The target is a tRNA-splicing endonuclease subunit Sen15 domain-containing protein from Candida, possibly a single domain of it.

Target sequence: MTTPIPFSSSIIDQVKLNLIHYNLWNEVNIHENDGYSYLSGKPREKLINTDNEIKKEWIIPKLLKDSKLSVQEINTWFNKIENDQGEGKRPERLIIGIVNDDGTVVYYFIHDGIVKPRQN

Starting nanobody, numbered sequentially along the chain: EVQLQASGGGLVQAGGSLRLSCAASRSLLDFIAFGWYRQAPGKQRELVASILRNGETKYPDSVKGRFAISRDNAENTVYLQMNSLKPEDTAVYYCNTWDKGYKQFWGQGTQVTVSS

All structures and outcomes described here come from computational prediction, and none from experiment.

With valine in place of Tyr102 in the nanobody's CDR3, the first variant scores far below the starting design. The tyrosine lies against Asp13, Gln14 and Leu17 on a helix of the target, whereas the valine variant cannot be placed reliably. A short, branched side chain probably cannot cover the surface that the ring spans.

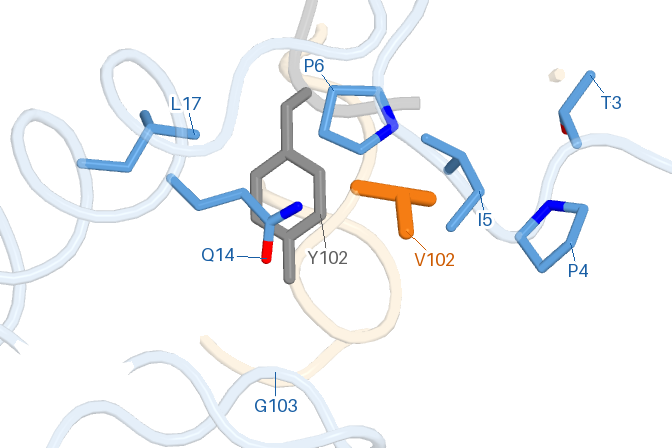
Valine in place of Tyr102 near target Ile5, Gln14 and Leu17, with the old side chain gray, the new one orange and the target's residues blue. The close-ups each come from a single predicted structure, whose polar contacts are dashed; the text counts only contacts that most of the models share.

Phenylalanine in place of Leu52, in CDR2, scores above the starting design. Leucine rests on the target's Tyr22, while phenylalanine reaches His21 as well, plausibly because a flat ring fits well against two aromatic neighbors. Elsewhere, the nanobody's Tyr37 gains contact with target Ile20 and a hydrogen bond to His21, and its Ala33 eases away from His21. This variant becomes the parent sequence, on which further mutations are made.

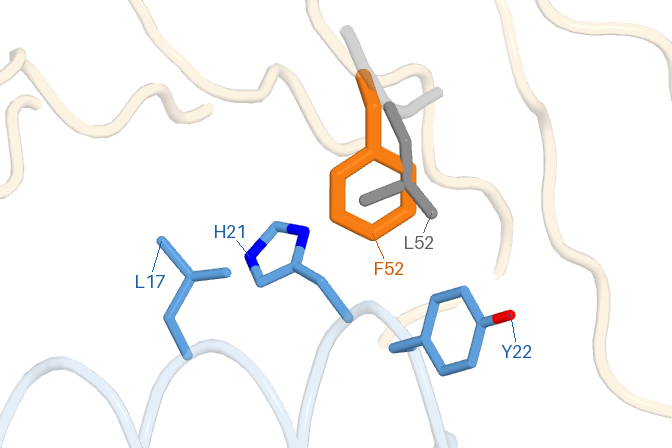
Phenylalanine in place of Leu52, with target Leu17, His21 and Tyr22.

Threonine in place of Lys58 in CDR2, together with phenylalanine in place of Tyr102, scores below the parent sequence. The lysine only grazes the target, while threonine hydrogen-bonds to the backbone of His21 and meets Tyr22. Phe102 keeps the tyrosine's partners and adds target Ile5, and the nanobody's Tyr37 shifts from Ile20 to His21. These contacts do not explain the decline, and neither mutation can be singled out.

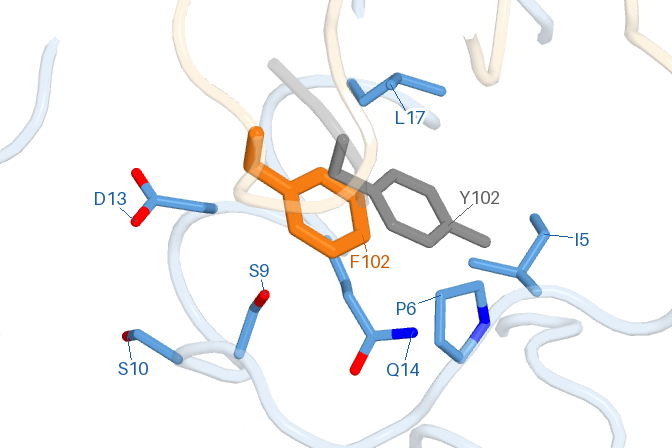
Phenylalanine in place of Tyr102, with target Ile5, Asp13, Gln14 and Leu17.

A variant with phenylalanine in place of Ala33 in CDR1 and leucine in place of Trp98 in CDR3 falls far below the parent sequence. It has no dependable modelled position on the target. In the parent, Trp98 covers target Asp13, Lys16, Leu17 and His21 and hydrogen-bonds to the histidine, which Ala33 just brushes. Leucine has neither the indole's breadth nor its hydrogen-bond donor, and phenylalanine may crowd His21, so either could be responsible.

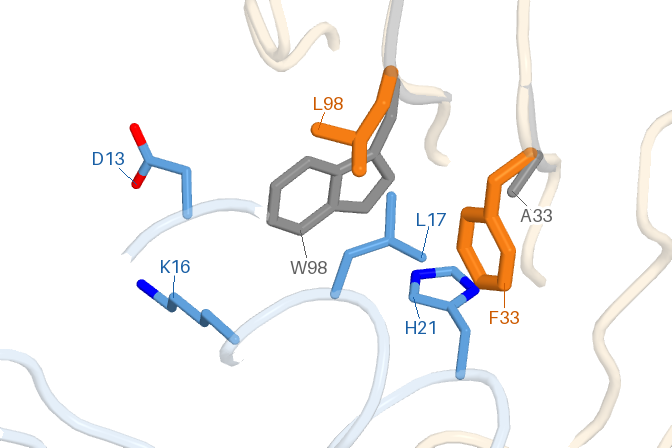
Leucine in place of Trp98 and phenylalanine in place of Ala33, overlaid on the parent's pose with target Asp13, Lys16, Leu17 and His21.

Proline in place of Ala33, on its own, scores far below the parent sequence. The alanine's light touch on target His21 gives way to an uncertain arrangement of the complex. So small a contact explains little, though proline restricts the backbone and might disturb CDR1 in this sequence.

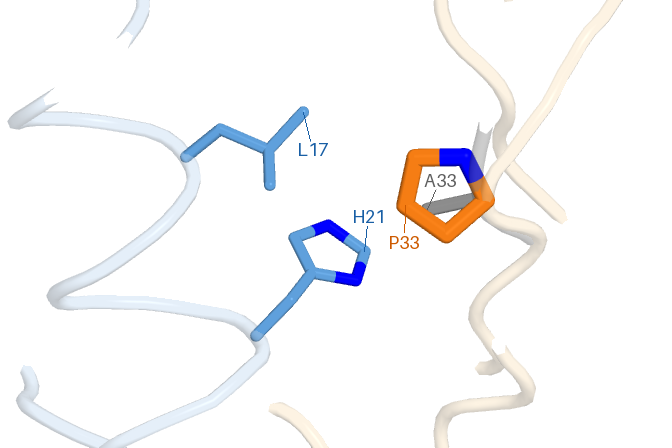
Proline in place of Ala33, overlaid on the parent's pose with target Leu17 and His21.

With leucine in place of Ile32, in CDR1, the variant scores about level with the parent sequence. Isoleucine skims the target's Leu17, and leucine sits more fully against it. The two are alike in size and hydrophobicity and seem interchangeable here, so the parent keeps Ile32.

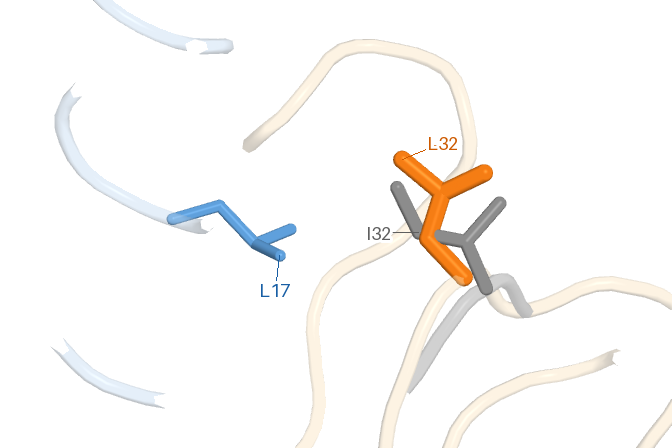
Leucine in place of Ile32, with target Leu17.

Leucine in place of Ile32, now paired with glycine in place of Ser50 in CDR2, scores far below the parent sequence. No convincing complex is predicted. Since Leu32 alone is neutral, the glycine is the likely cause. Ser50 sits against target His21 and hydrogen-bonds to both its ring and its backbone, and glycine has no hydroxyl to offer.

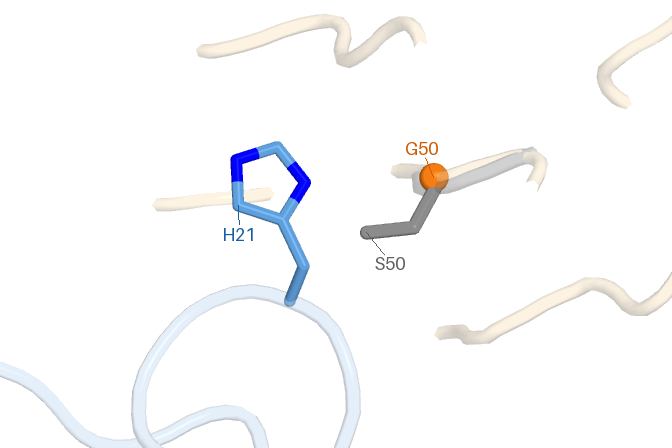
Glycine in place of Ser50, overlaid on the parent's pose with target His21.

Arginine in place of Tyr102 puts the variant far below the parent sequence. The ring's contacts with target Asp13, Gln14 and Leu17 give way to an unsettled pose. Arginine could in principle pair with Asp13, but a flexible, charged chain appears to be a poor substitute for a rigid aromatic face.

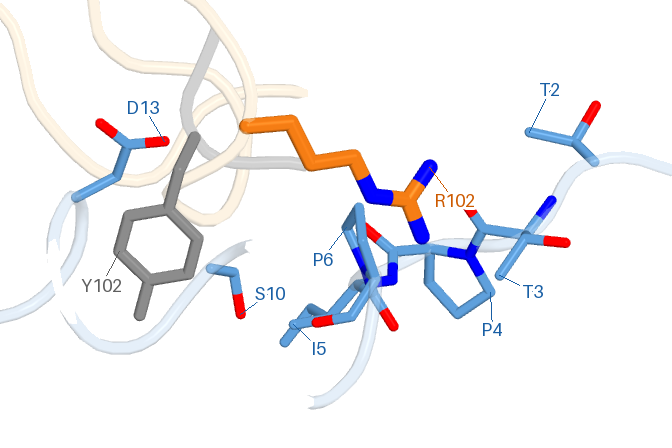
Arginine in place of Tyr102, overlaid on the parent's pose with target Ile5, Pro6, Ser10 and Asp13.

Threonine in place of Tyr102 also scores far below the parent sequence. Again the nanobody cannot be positioned with confidence. Threonine has a hydroxyl but is about as short as valine, which suggests that a hydroxyl is of little use without the ring's reach along the target helix.

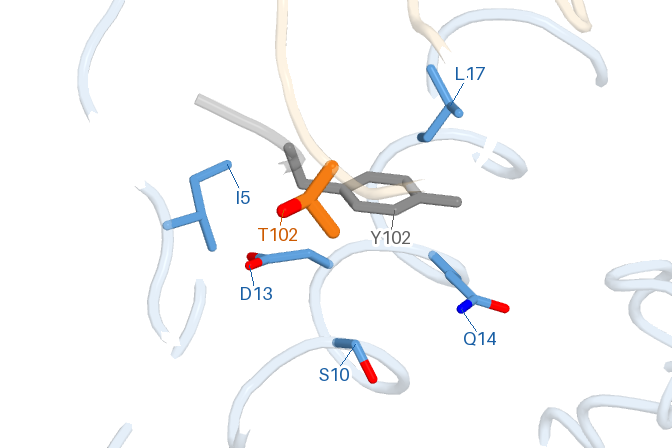
Threonine in place of Tyr102, with target Asp13, Gln14 and Leu17.

When lysine stands in place of Ile32, the variant scores far below the parent sequence. Its placement on the target is unreliable. Although isoleucine only skims target Leu17, a charge beside that hydrophobic residue may be costly, and the nearby Lys16 of the target could add repulsion.

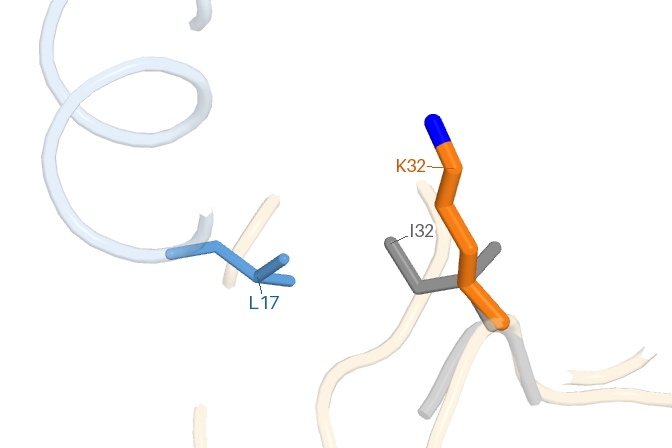
Lysine in place of Ile32, overlaid on the parent's pose with target Leu17.

Phenylalanine in place of Tyr59, in CDR2, scores about the same as the parent sequence. Either ring makes only glancing contact with target Leu24, so the hydroxyl seems to contribute little. Tyr59 stays.

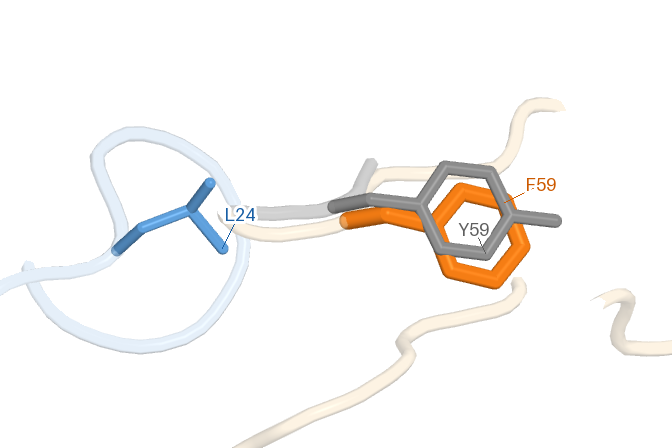
Phenylalanine in place of Tyr59, with target Leu24.

Glutamate in place of Gln104, in CDR3, lifts the variant above the parent sequence. Glutamine hardly engages the target's Lys16, whereas glutamate forms a salt bridge with it. Because the two side chains have nearly the same shape, the complementary charge is the likely source of the gain. Glu104 joins Phe52 in the parent sequence.

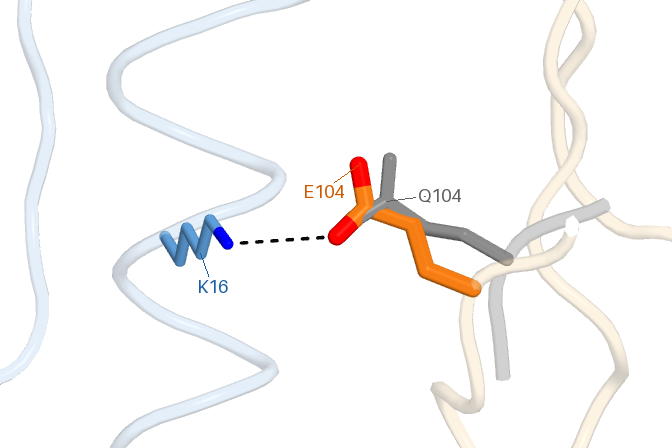
Glutamate in place of Gln104, with target Lys16.

Phenylalanine in place of Ile32, combined with valine in place of Phe52, scores below the parent sequence. Phe32 still meets target Leu17, and Val52 still meets His21 and Tyr22. However, the nanobody's Tyr37 loses its hold on Ile20 and His21, and its Glu46 loses a salt bridge to target Arg44. New contacts from Ala33 to target His21, and from Leu47 and Lys58 to target Leu24, apparently do not compensate. The nanobody seems to sit differently, and either mutation could be the cause.

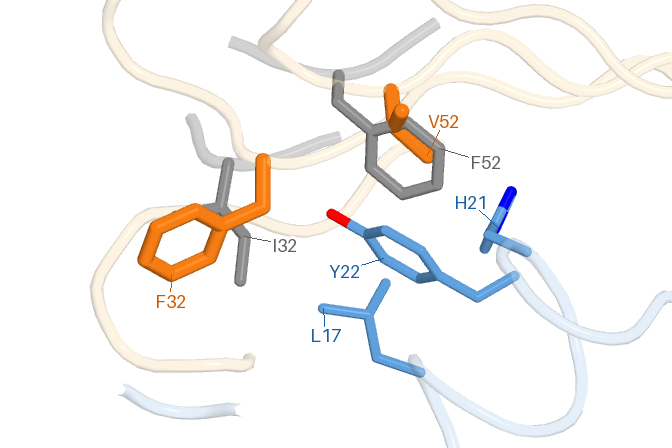
Valine in place of Phe52 and phenylalanine in place of Ile32, with target Leu17, His21 and Tyr22.

A variant carrying proline in place of Ala33 and serine in place of Gly101, in CDR3, scores above the parent sequence. Where alanine only brushes target His21, proline nestles against both His21 and Leu17, although the nanobody's Tyr37 gives up its hydrogen bond to the histidine. Neither glycine nor serine at 101 touches the target consistently. The earlier proline variant lacked both Ser101 and Glu104, so either might help accommodate the ring, and the gain cannot be assigned to one mutation. Both Pro33 and Ser101 enter the parent sequence.

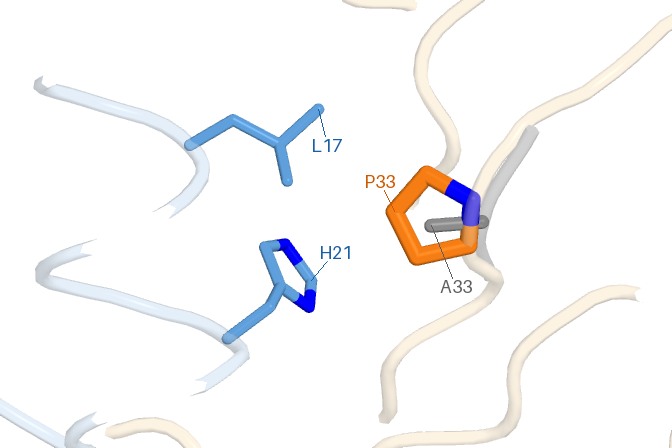
Proline in place of Ala33, with target Leu17 and His21.

Serine in place of Tyr102 scores far below this parent sequence. It keeps contact with target Asp13 but leaves Gln14 and Leu17. The losses spread, as the nanobody's Pro33 parts from target Leu17, its Gln44 from Glu27 and its Glu104 from Lys16. Leu47, Ser50 and Trp98 of the nanobody pick up contacts with Leu24, the His21 backbone and Ile20, respectively, without rescuing the variant. The tyrosine ring may therefore help seat the rest of the interface.

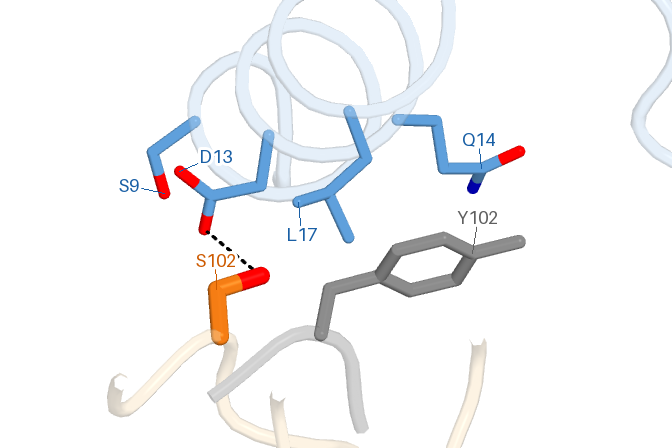
Serine in place of Tyr102, with target Asp13, Gln14 and Leu17.

With aspartate in place of Gly35 in CDR1 and histidine in place of Tyr102, the variant lands far below the parent sequence. The prediction settles on no clear binding position. Gly35 lies just within reach of target His21, where aspartate could introduce a crowded, partly buried charge. Histidine is aromatic, but smaller and more polar than the tyrosine that covers target Leu17. The two effects cannot be separated.

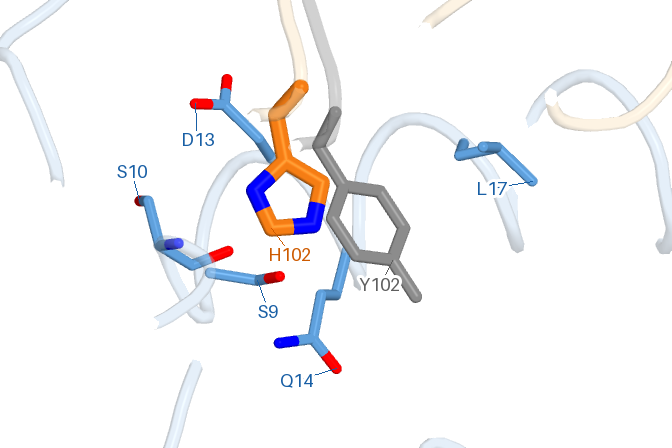
Histidine in place of Tyr102, overlaid on the parent's pose with target Asp13, Gln14 and Leu17.

Serine in place of Trp98 scores far below the parent sequence. The tryptophan's broad contact and its hydrogen bond to target His21 shrink to a faint touch on Leu17. The nanobody's Glu104 also loses its salt bridge to Lys16, and its Gln44 leaves target Glu27. This single mutation supports the view that the indole is an anchor on which other contacts depend.

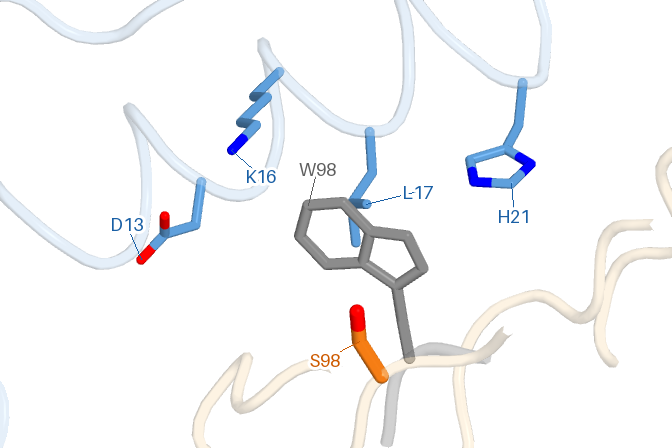
Serine in place of Trp98, with target Asp13, Lys16, Leu17 and His21.

Arginine in place of Gly35, along with serine in place of Phe52, scores far below the parent sequence. The modelled complex is too uncertain to read contacts from. Serine removes the ring that lies against target His21 and Tyr22, while arginine brings bulk and charge close to His21. Either could be damaging.

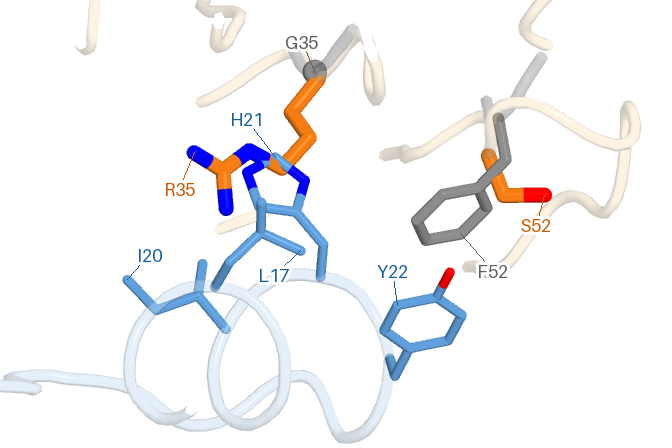
Serine in place of Phe52 and arginine in place of Gly35, overlaid on the parent's pose with target Leu17, Ile20, His21 and Tyr22.

Tyrosine in place of Ser50 and arginine in place of Tyr59 together leave the variant far below the parent sequence. No trustworthy pose emerges. A large ring may not fit where serine hydrogen-bonds to target His21, and arginine puts a charge near target Leu24, which Tyr59 only grazes. Crowding at 50 is plausible, but neither mutation is tested alone.

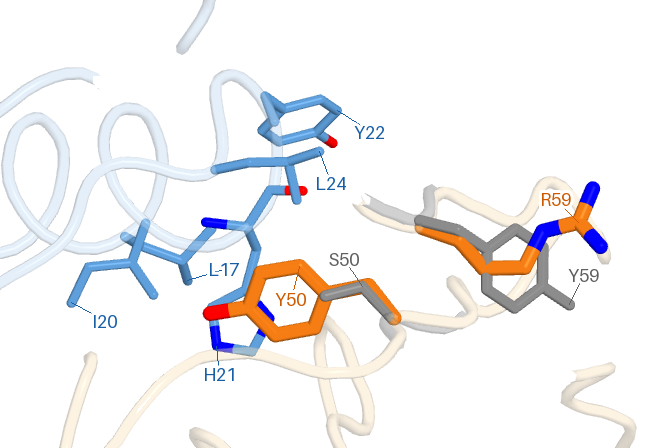
Tyrosine in place of Ser50 and arginine in place of Tyr59, overlaid on the parent's pose with target His21, Tyr22 and Leu24.

The best design overall carries Pro33, Phe52, Ser101 and Glu104. It scores far above the starting nanobody, and its predicted interface is of moderate confidence.

Final sequence: EVQLQASGGGLVQAGGSLRLSCAASRSLLDFIPFGWYRQAPGKQRELVASIFRNGETKYPDSVKGRFAISRDNAENTVYLQMNSLKPEDTAVYYCNTWDKSYKEFWGQGTQVTVSS

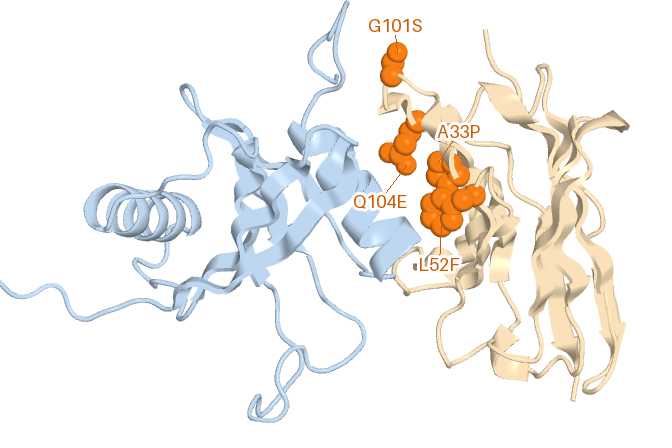
The final complex, with the target pale blue, the nanobody pale orange and the side chains that differ from the start shown as orange spheres.

The predictions favor a binder that covers the target's helical face from Asp13 to Tyr22, especially Leu17 and His21. Large aromatics carry this interface: the nanobody's Trp98 spans Asp13 to His21, its Tyr102 covers Asp13, Gln14 and Leu17, and its Phe52 meets His21 and Tyr22. Around them, the preferred binder has a small hydrogen-bonding serine at 50, isoleucine or leucine at 32, and glutamate at 104 facing target Lys16. Proline at 33 is favored only in the company of Ser101 and Glu104. In the nanobody framework, Tyr37, Leu47 and Pro60 supply packing around target Ile20 and Leu24, and Glu46 pairs with target Arg44, though none of these is tested by mutation.

The predictions argue against small side chains at 98 or 102, arginine at 102, lysine at 32 and glycine at 50. Charged residues at 35 and a bulky ring at 50 are also suspect, although they appear only in double mutations. Extra contacts alone do not ensure a better score, and the favored variants are those that add a matching ring or charge while keeping the aromatic anchors in place.